# Reading a minibinder's interface with a TRASH domain-containing protein

The starting design is a 73-residue minibinder with three helices. It lies against a TRASH domain-containing protein from Cyanophyceae, whose sequence here may represent a single domain.

Target sequence: MNQKVEVVCDYCHKQFMRSISKYNQDVKKGWRQFCSKECHWLSQNKRKQVICAYCGNSFIKEEVQIKKTKNNFCSRSCSASYSNQNKTKGNRRSKLEIWLESQLSIFYPALEIHYNRKDTINAELDIYIPALNLAIELNGIFHYEPIYGAEKLSQIQNNDERKVQTCLEKGIELCIIDTSFFTYFKVDKAQKYLQIVTKIIDNKLAHLKI

Starting design: SELEREFRRYLREIARLGDRARRAAPKFEDLYFEANTLYFLAYLDARRAITAEAVEKFRRTAELFQEIIERAR

Predicted complex (target, then binder):
Amino acid sequence: MNQKVEVVCDYCHKQFMRSISKYNQDVKKGWRQFCSKECHWLSQNKRKQVICAYCGNSFIKEEVQIKKTKNNFCSRSCSASYSNQNKTKGNRRSKLEIWLESQLSIFYPALEIHYNRKDTINAELDIYIPALNLAIELNGIFHYEPIYGAEKLSQIQNNDERKVQTCLEKGIELCIIDTSFFTYFKVDKAQKYLQIVTKIIDNKLAHLKI
Amino acid sequence: SELEREFRRYLREIARLGDRARRAAPKFEDLYFEANTLYFLAYLDARRAITAEAVEKFRRTAELFQEIIERAR
Repeated sequence: MNQKVEVVCDYCHKQFMRSISKYNQDVKKGWRQFCSKECHWLSQNKRKQVICAYCGNSFIKEEVQIKKTKNNFCSRSCSASYSNQNKTKGNRRSKLEIWLESQLSIFYPALEIHYNRKDTINAELDIYIPALNLAIELNGIFHYEPIYGAEKLSQIQNNDERKVQTCLEKGIELCIIDTSFFTYFKVDKAQKYLQIVTKIIDNKLAHLKI
Repeated sequence: SELEREFRRYLREIARLGDRARRAAPKFEDLYFEANTLYFLAYLDARRAITAEAVEKFRRTAELFQEIIERAR
């Protein structure tokens, strides 16, 4: 008999036509119904659709591999791109800079203090206090040593020189603090940098009252 | 004036010593912090007026840099 019956795929749940003879054989054997060999194969493998954490495209991955990592990537290129983006974001502000911001907000709650903004001189200033016309830069080892090569060091130092000139032209006092010795965060070392910064700010504040 | 001449002399001396003191500083962090703090306070004072107090701070800064370099030998 060439009669067909309408059945539902046990994987994708779409309706499809199957011969009565094959359907009866499947029921006799206790087998599930699949509209295609692909759906059958997918039902036998514990595979799931997942979203690439970088590009957002969906792709198929084995469930045990999905569970091994927090993030899933559709390619090595996407994994590398995510790692590079994450490193840049994670290193944009040092632990010292974040800690100093928290301390300065406590010590000077009435002062407006700007952090890592570019709008004052069209270049980033780590700490800028408009009421005092004071900028403070925290320069790490990359400003002093050719860690990324001599060309990169020269570029960084040229940018530093441009900052100094621009601040001079705008009447902004620029204090550049060497933080190259601050290799890992310790509160007792960080407090020495806070002491320098607070002494500079207090000096400026004291002379405004005259 | 004598005060302005001393001011410029100590600034030249600090500039001459600065890179050597910076390179030696890892062994003498406390001295280097003291010298830099004094330099910034002197700089702010001198921007307002070149006073004997400001010049003395620059003289002491240069002395601290020389001490760091000497101890690092």

Every structure and every verdict on binding comes from computation, not measurement.

Binder helix 2 supplies most of the interface. At one end, its E29 and D30 form salt bridges with target K189 and K192. In the middle, its F33 and F40 lie against target I196 and its neighbours, and farther along, its L44 and R48 meet target N203. Binder R22, on helix 1, pairs with target E145, while binder A25 and P26 rest on target F181.

Each step mutates the binder and is compared with the baseline, the best design so far.

## Along helix 2

Step 1. What does L41Y do on helix 2?

Prediction: a loss. Leucine rests against target N203, whereas the tyrosine variant cannot be placed reliably on the target. The larger, stiffer ring may fit poorly beside the target helix. The starting design remains the baseline.

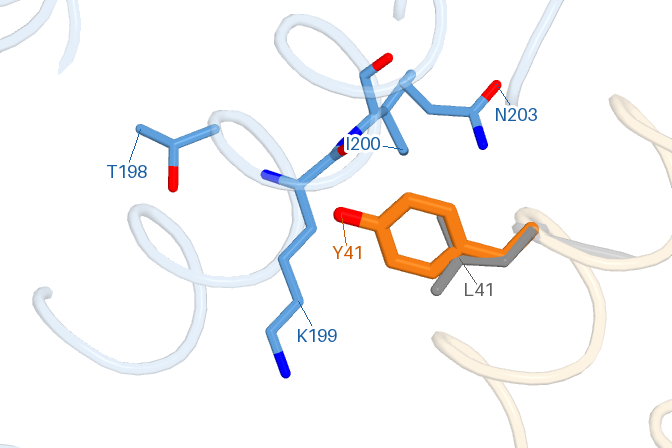
L41Y, laid onto the earlier design's pose, with the old side chain gray, the new one orange, and target T198, K199, I200 and N203 blue. The close-ups each come from a single predicted structure, whose polar contacts are dashed; the discussion ignores those that don't recur across predictions.

Step 2. How does Y32I fare, earlier in the same helix?

Prediction: it also loses ground. Tyrosine hydrogen-bonds to target D178 and lies against both D178 and F181. The variant's placement is uncertain, but isoleucine has neither a hydroxyl nor a ring, and either could matter here.

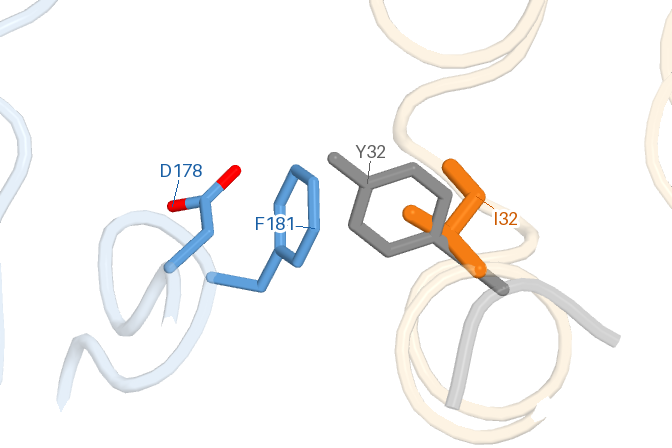
Y32I, laid onto the earlier design's pose, beside target D178 and F181.

Step 3. What if L41V and D45N come together?

Prediction: a loss for the pair. Valine shortens the side chain that reaches target N203, and asparagine removes a charge that only grazes target N203 and H207. No dependable complex emerges, and neither mutation can be blamed alone.

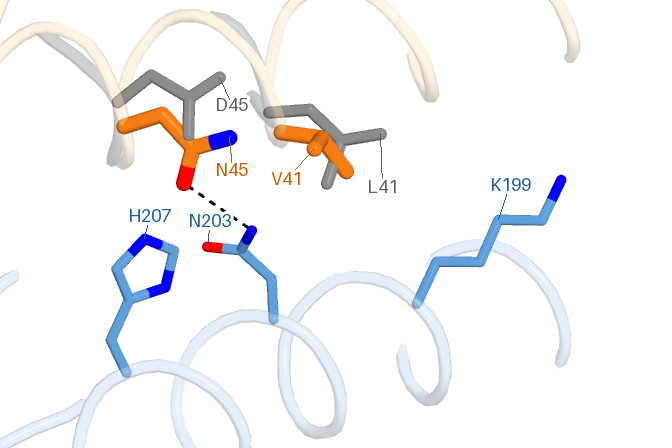
L41V and D45N near target K199, N203 and H207.

Step 4. What follows from L44W?

Prediction: a loss against the baseline. Leucine nestles among target E173, I200, N203 and K204, where strand meets helix. Tryptophan may be too bulky for that space, though there is no trustworthy pose to confirm it.

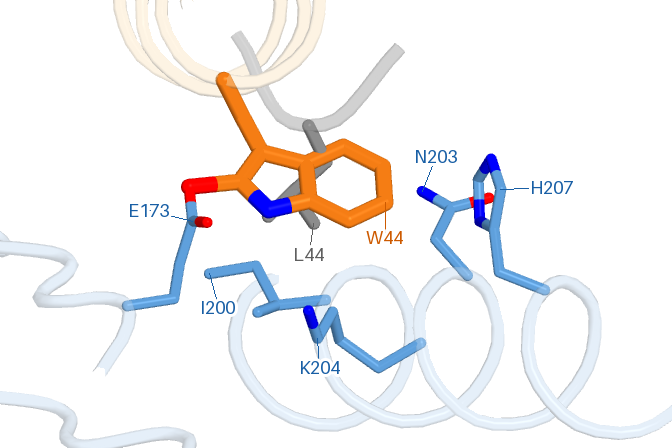
L44W among target E173, I200, N203, K204 and H207.

Step 5. And R48A, one turn farther along?

Prediction: this brings a loss too. Arginine hydrogen-bonds to target N203 and H207 and leans on the histidine. The variant's position is unresolved, but alanine's methyl group cannot make those bonds, which plausibly explains the cost.

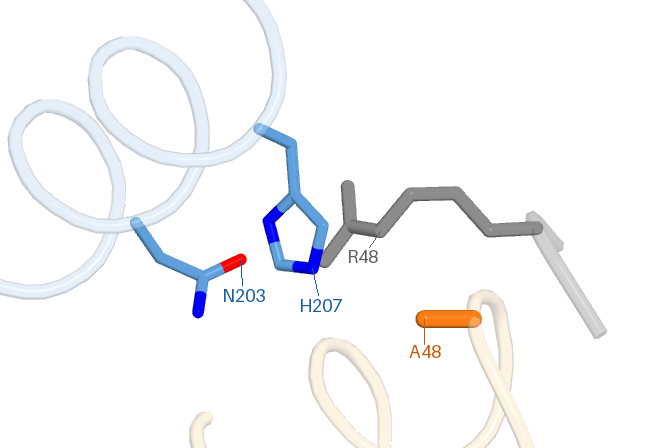
R48A beside target N203 and H207.

Step 6. How does the neighbouring mutation R47H compare?

Prediction: it loses to the baseline. Arginine lies against target E173, putting a positive charge near an acid. Histidine is shorter and mostly neutral, so it may be a poorer partner, although its contacts cannot be assigned.

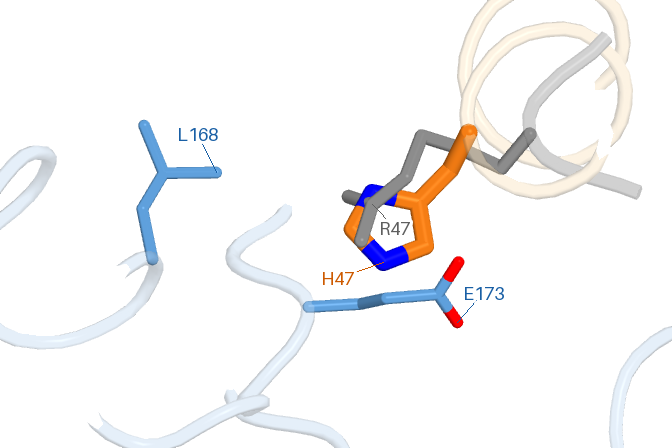
R47H near target L168 and E173.

## The target's strand and the helix beside it

Step 7. What happens when F40M joins D45N?

Prediction: a loss, leaving the starting design as the baseline. Phenylalanine spans target strand residues C175, I176 and I177 and helix residues I196 and I200. Methionine is also hydrophobic but more flexible. The variant has no reliable pose, and methionine's effect cannot be separated from that of D45N.

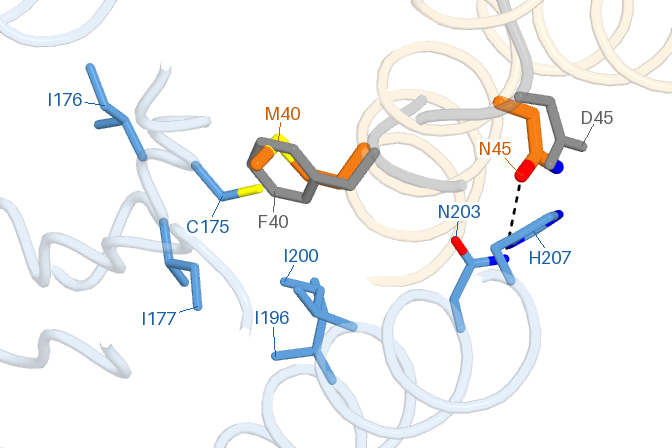
F40M and D45N with target C175, I176, I177, I196, I200, N203 and H207.

Step 8. What about F40N by itself?

Prediction: a large gain, and F40N enters the baseline. Asparagine keeps contact with target C175 and I200, gives up I177 and I196, and hydrogen-bonds to the backbone of target I176. Elsewhere, binder L44 now reaches target C175, and binder D45 hydrogen-bonds to target N203.

Even a strand of hydrophobic residues has a polar backbone. A small amide can pair with it and may also let helix 2 settle more snugly.

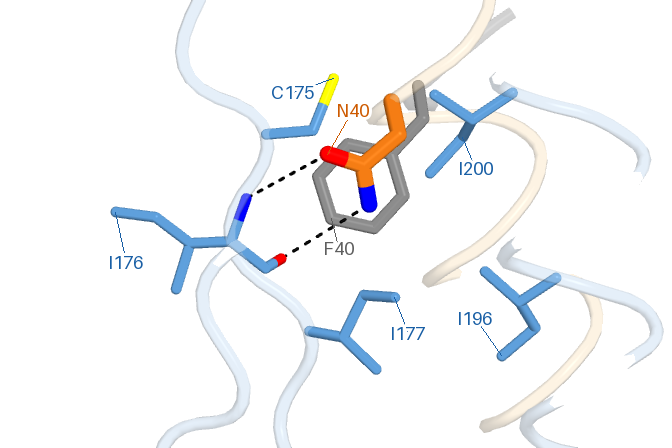
F40N against target C175, I176, I177, I196 and I200.

## The binder's outer surface and the N203 edge

Step 9. Does the charge reversal E2R on helix 1 matter?

Prediction: essentially no change, so the baseline keeps E2. Neither side chain makes lasting contact with the target, which probably explains the indifference.

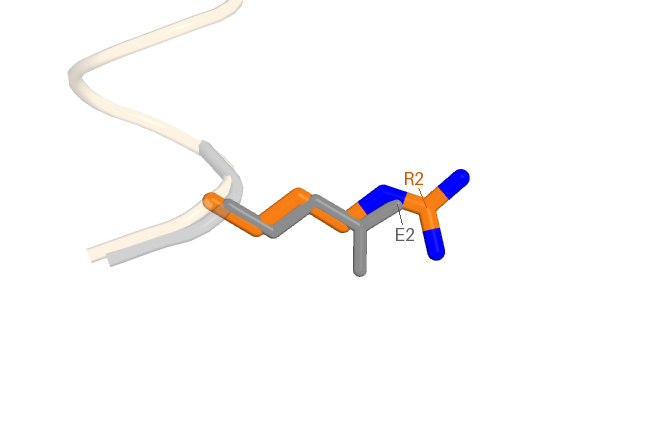
E2R, with no target residue close enough to be drawn.

Step 10. Where do L44K and D45L take the design?

Prediction: to a large loss. In the baseline, L44 touches target E173, C175, I200, N203 and K204, and D45 hydrogen-bonds to N203. The variant cannot be positioned with confidence. Lysine brings charge to a partly hydrophobic site, and leucine cannot make aspartate's bond, so either or both may be responsible.

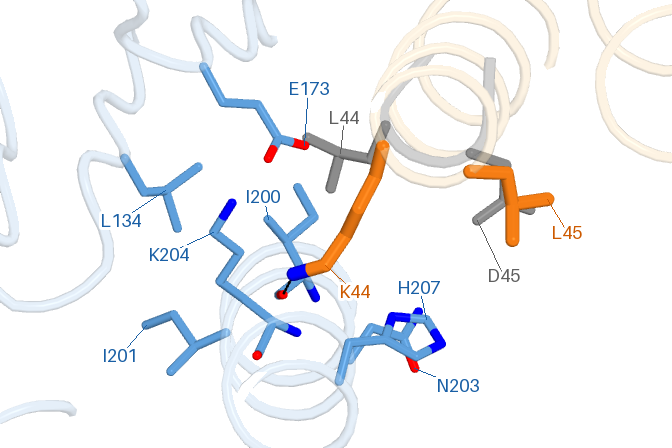
L44K and D45L amid target L134, E173, I200, I201, N203, K204 and H207.

Step 11. What comes of D45R with L64I on helix 3?

Prediction: the loss is again large. Binder L64 has no sustained target contact, whereas D45 bonds to target N203. Suspicion therefore falls on the long, positive arginine, but the complex is uncertain and L64I could affect the binder's own packing.

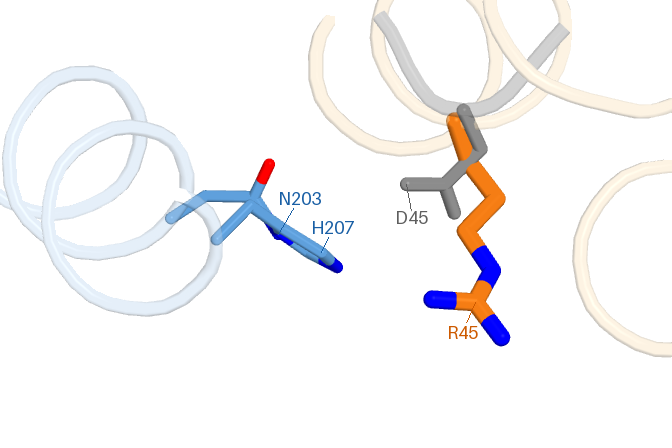
D45R beside target N203 and H207.

## Along the target helix

Step 12. How does F33L play out on helix 2?

Prediction: a gain, and the mutation is carried forward. In the current baseline, phenylalanine contacts target K192 and Y193 but no longer I196. Leucine reaches all of them. Binder N36 also gains a hydrogen bond to the backbone of target I176, and binder L41 meets target I200. The smaller hydrophobic side chain seems to improve the seating of the helix.

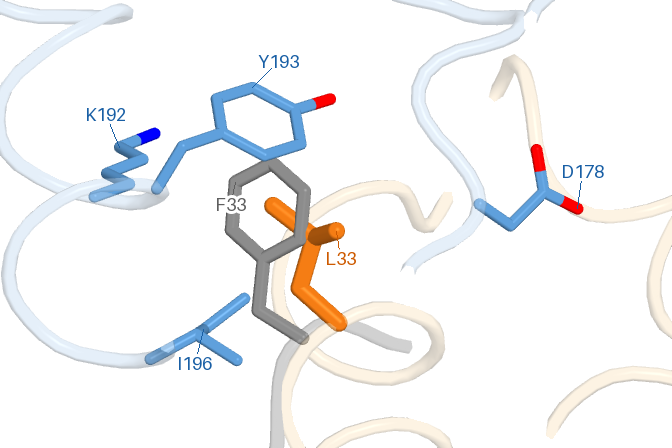
F33L with target D178, K192, Y193 and I196.

Step 13. What is the effect of E29R plus T37I?

Prediction: together they give a loss. Glutamate forms a salt bridge with target K189 and rests on F181, while arginine loses the bridge and only brushes F181. Isoleucine touches target I196 just as threonine does, but binder L41 parts from target K199 and I200. Repulsion between arginine and target K189 is one possible cause, though neither mutation is tested alone.

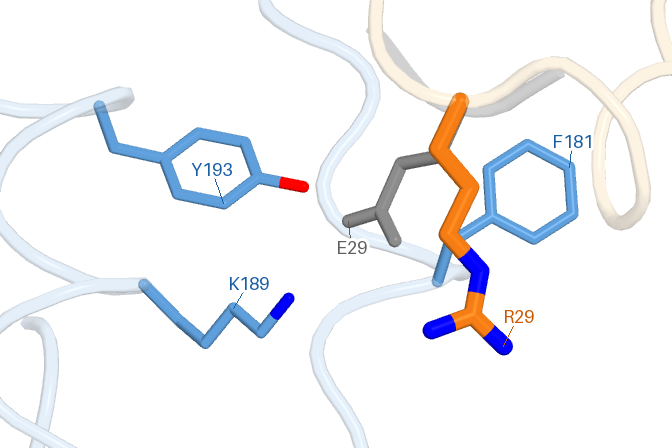
E29R near target F181, K189 and Y193.

Step 14. What does one extra methylene do in D45E?

Prediction: a loss, so D45 stays. Aspartate hydrogen-bonds to target N203, whereas glutamate finds no steady partner. Binder T37 also loses target I196, and binder L41 loses target I200. Since the charge is unchanged, length appears to matter here.

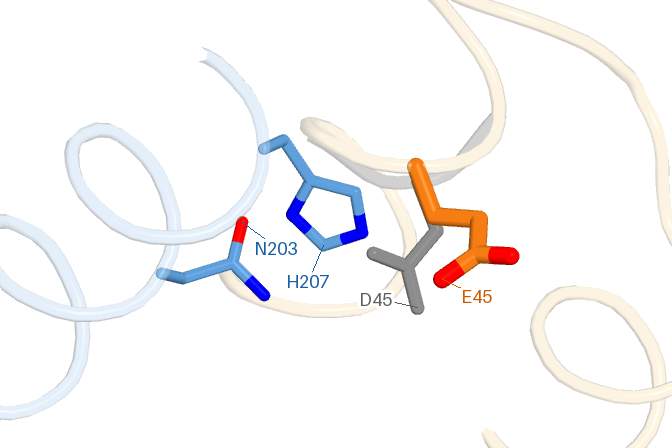
D45E beside target N203 and H207.

## The scaffold and the surface around target D178

Step 15. What do K27G in the loop before helix 2 and F58Y on helix 3 produce?

Prediction: a gain, and both join the baseline. Neither position holds a target contact before or after, and binder E29 loses its salt bridge with target K189. The contacts do not explain this result, though they suggest that the bridge is dispensable.

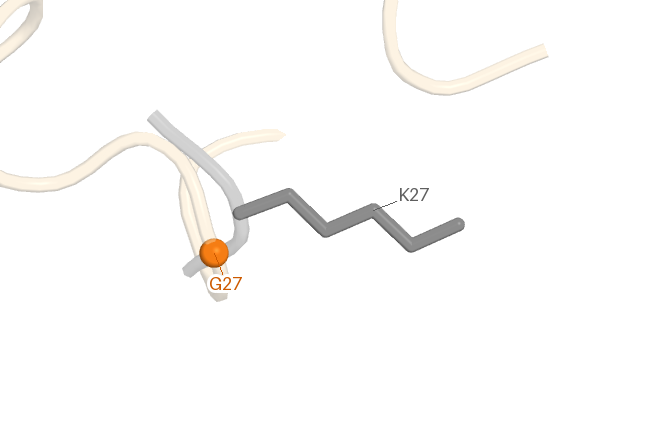
K27G, with no target residue near enough to be drawn.

Step 16. How do F7M on helix 1 and N36Q on helix 2 fare together?

Prediction: they gain on the baseline and are kept. Asparagine hydrogen-bonds to the backbone of target I176 and D178. Glutamine retains only the D178 bond but also lies against that residue, while binder L41 loses target I200. Position 7 has no steady target contact in either form. Glutamine's longer reach may help, but the credit belongs to the pair.

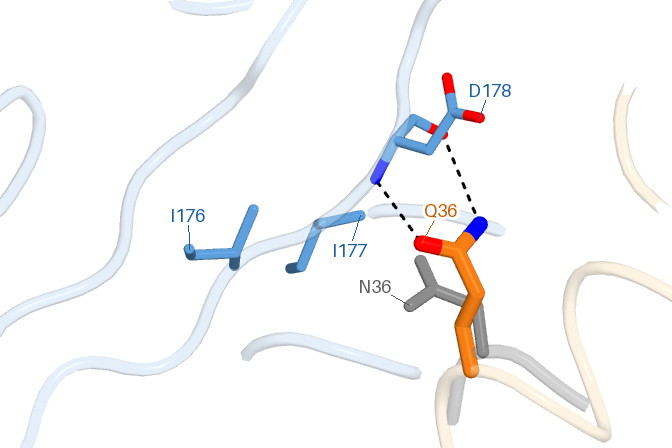
N36Q alongside target I176, I177 and D178.

## The whole interface

The best design carries F7M, K27G, F33L, N36Q, F40N and F58Y. It shows a large predicted gain over the start, and its interface is modelled with confidence.

Final design: SELEREMRRYLREIARLGDRARRAAPGFEDLYLEAQTLYNLAYLDARRAITAEAVEKYRRTAELFQEIIERAR

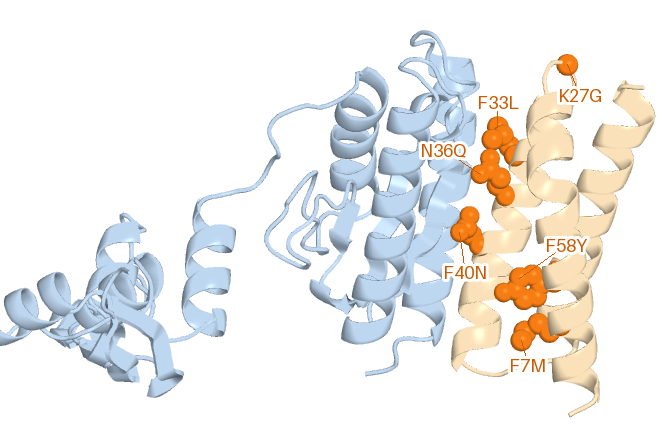
The final complex, with the target pale blue, the binder pale orange and the side chains that differ from the start as orange spheres.

So what does this target want from a binder? The predictions favor a helix that offers amides to the target backbone from I176 to D178. The clearest case is asparagine at binder position 40, with glutamine at 36 supported only as part of a pair. Around them, leucines at 33, 41 and 44 suit the target helix running through I196, I200 and N203.

At one end, the favored binder keeps Y32 against target D178 and F181. At the other, it keeps the short D45 for target N203, R47 for target E173, and R48 for target N203 and H207. Binder R22 and D30 retain their salt bridges, though neither is varied.

The predictions argue against large aromatic rings at binder positions 33, 40, 41 and 44, against lengthening D45, and against shortening Y32, R47 or R48. On the less direct evidence of paired mutations, they also discourage positive charge at 29, 44 and 45.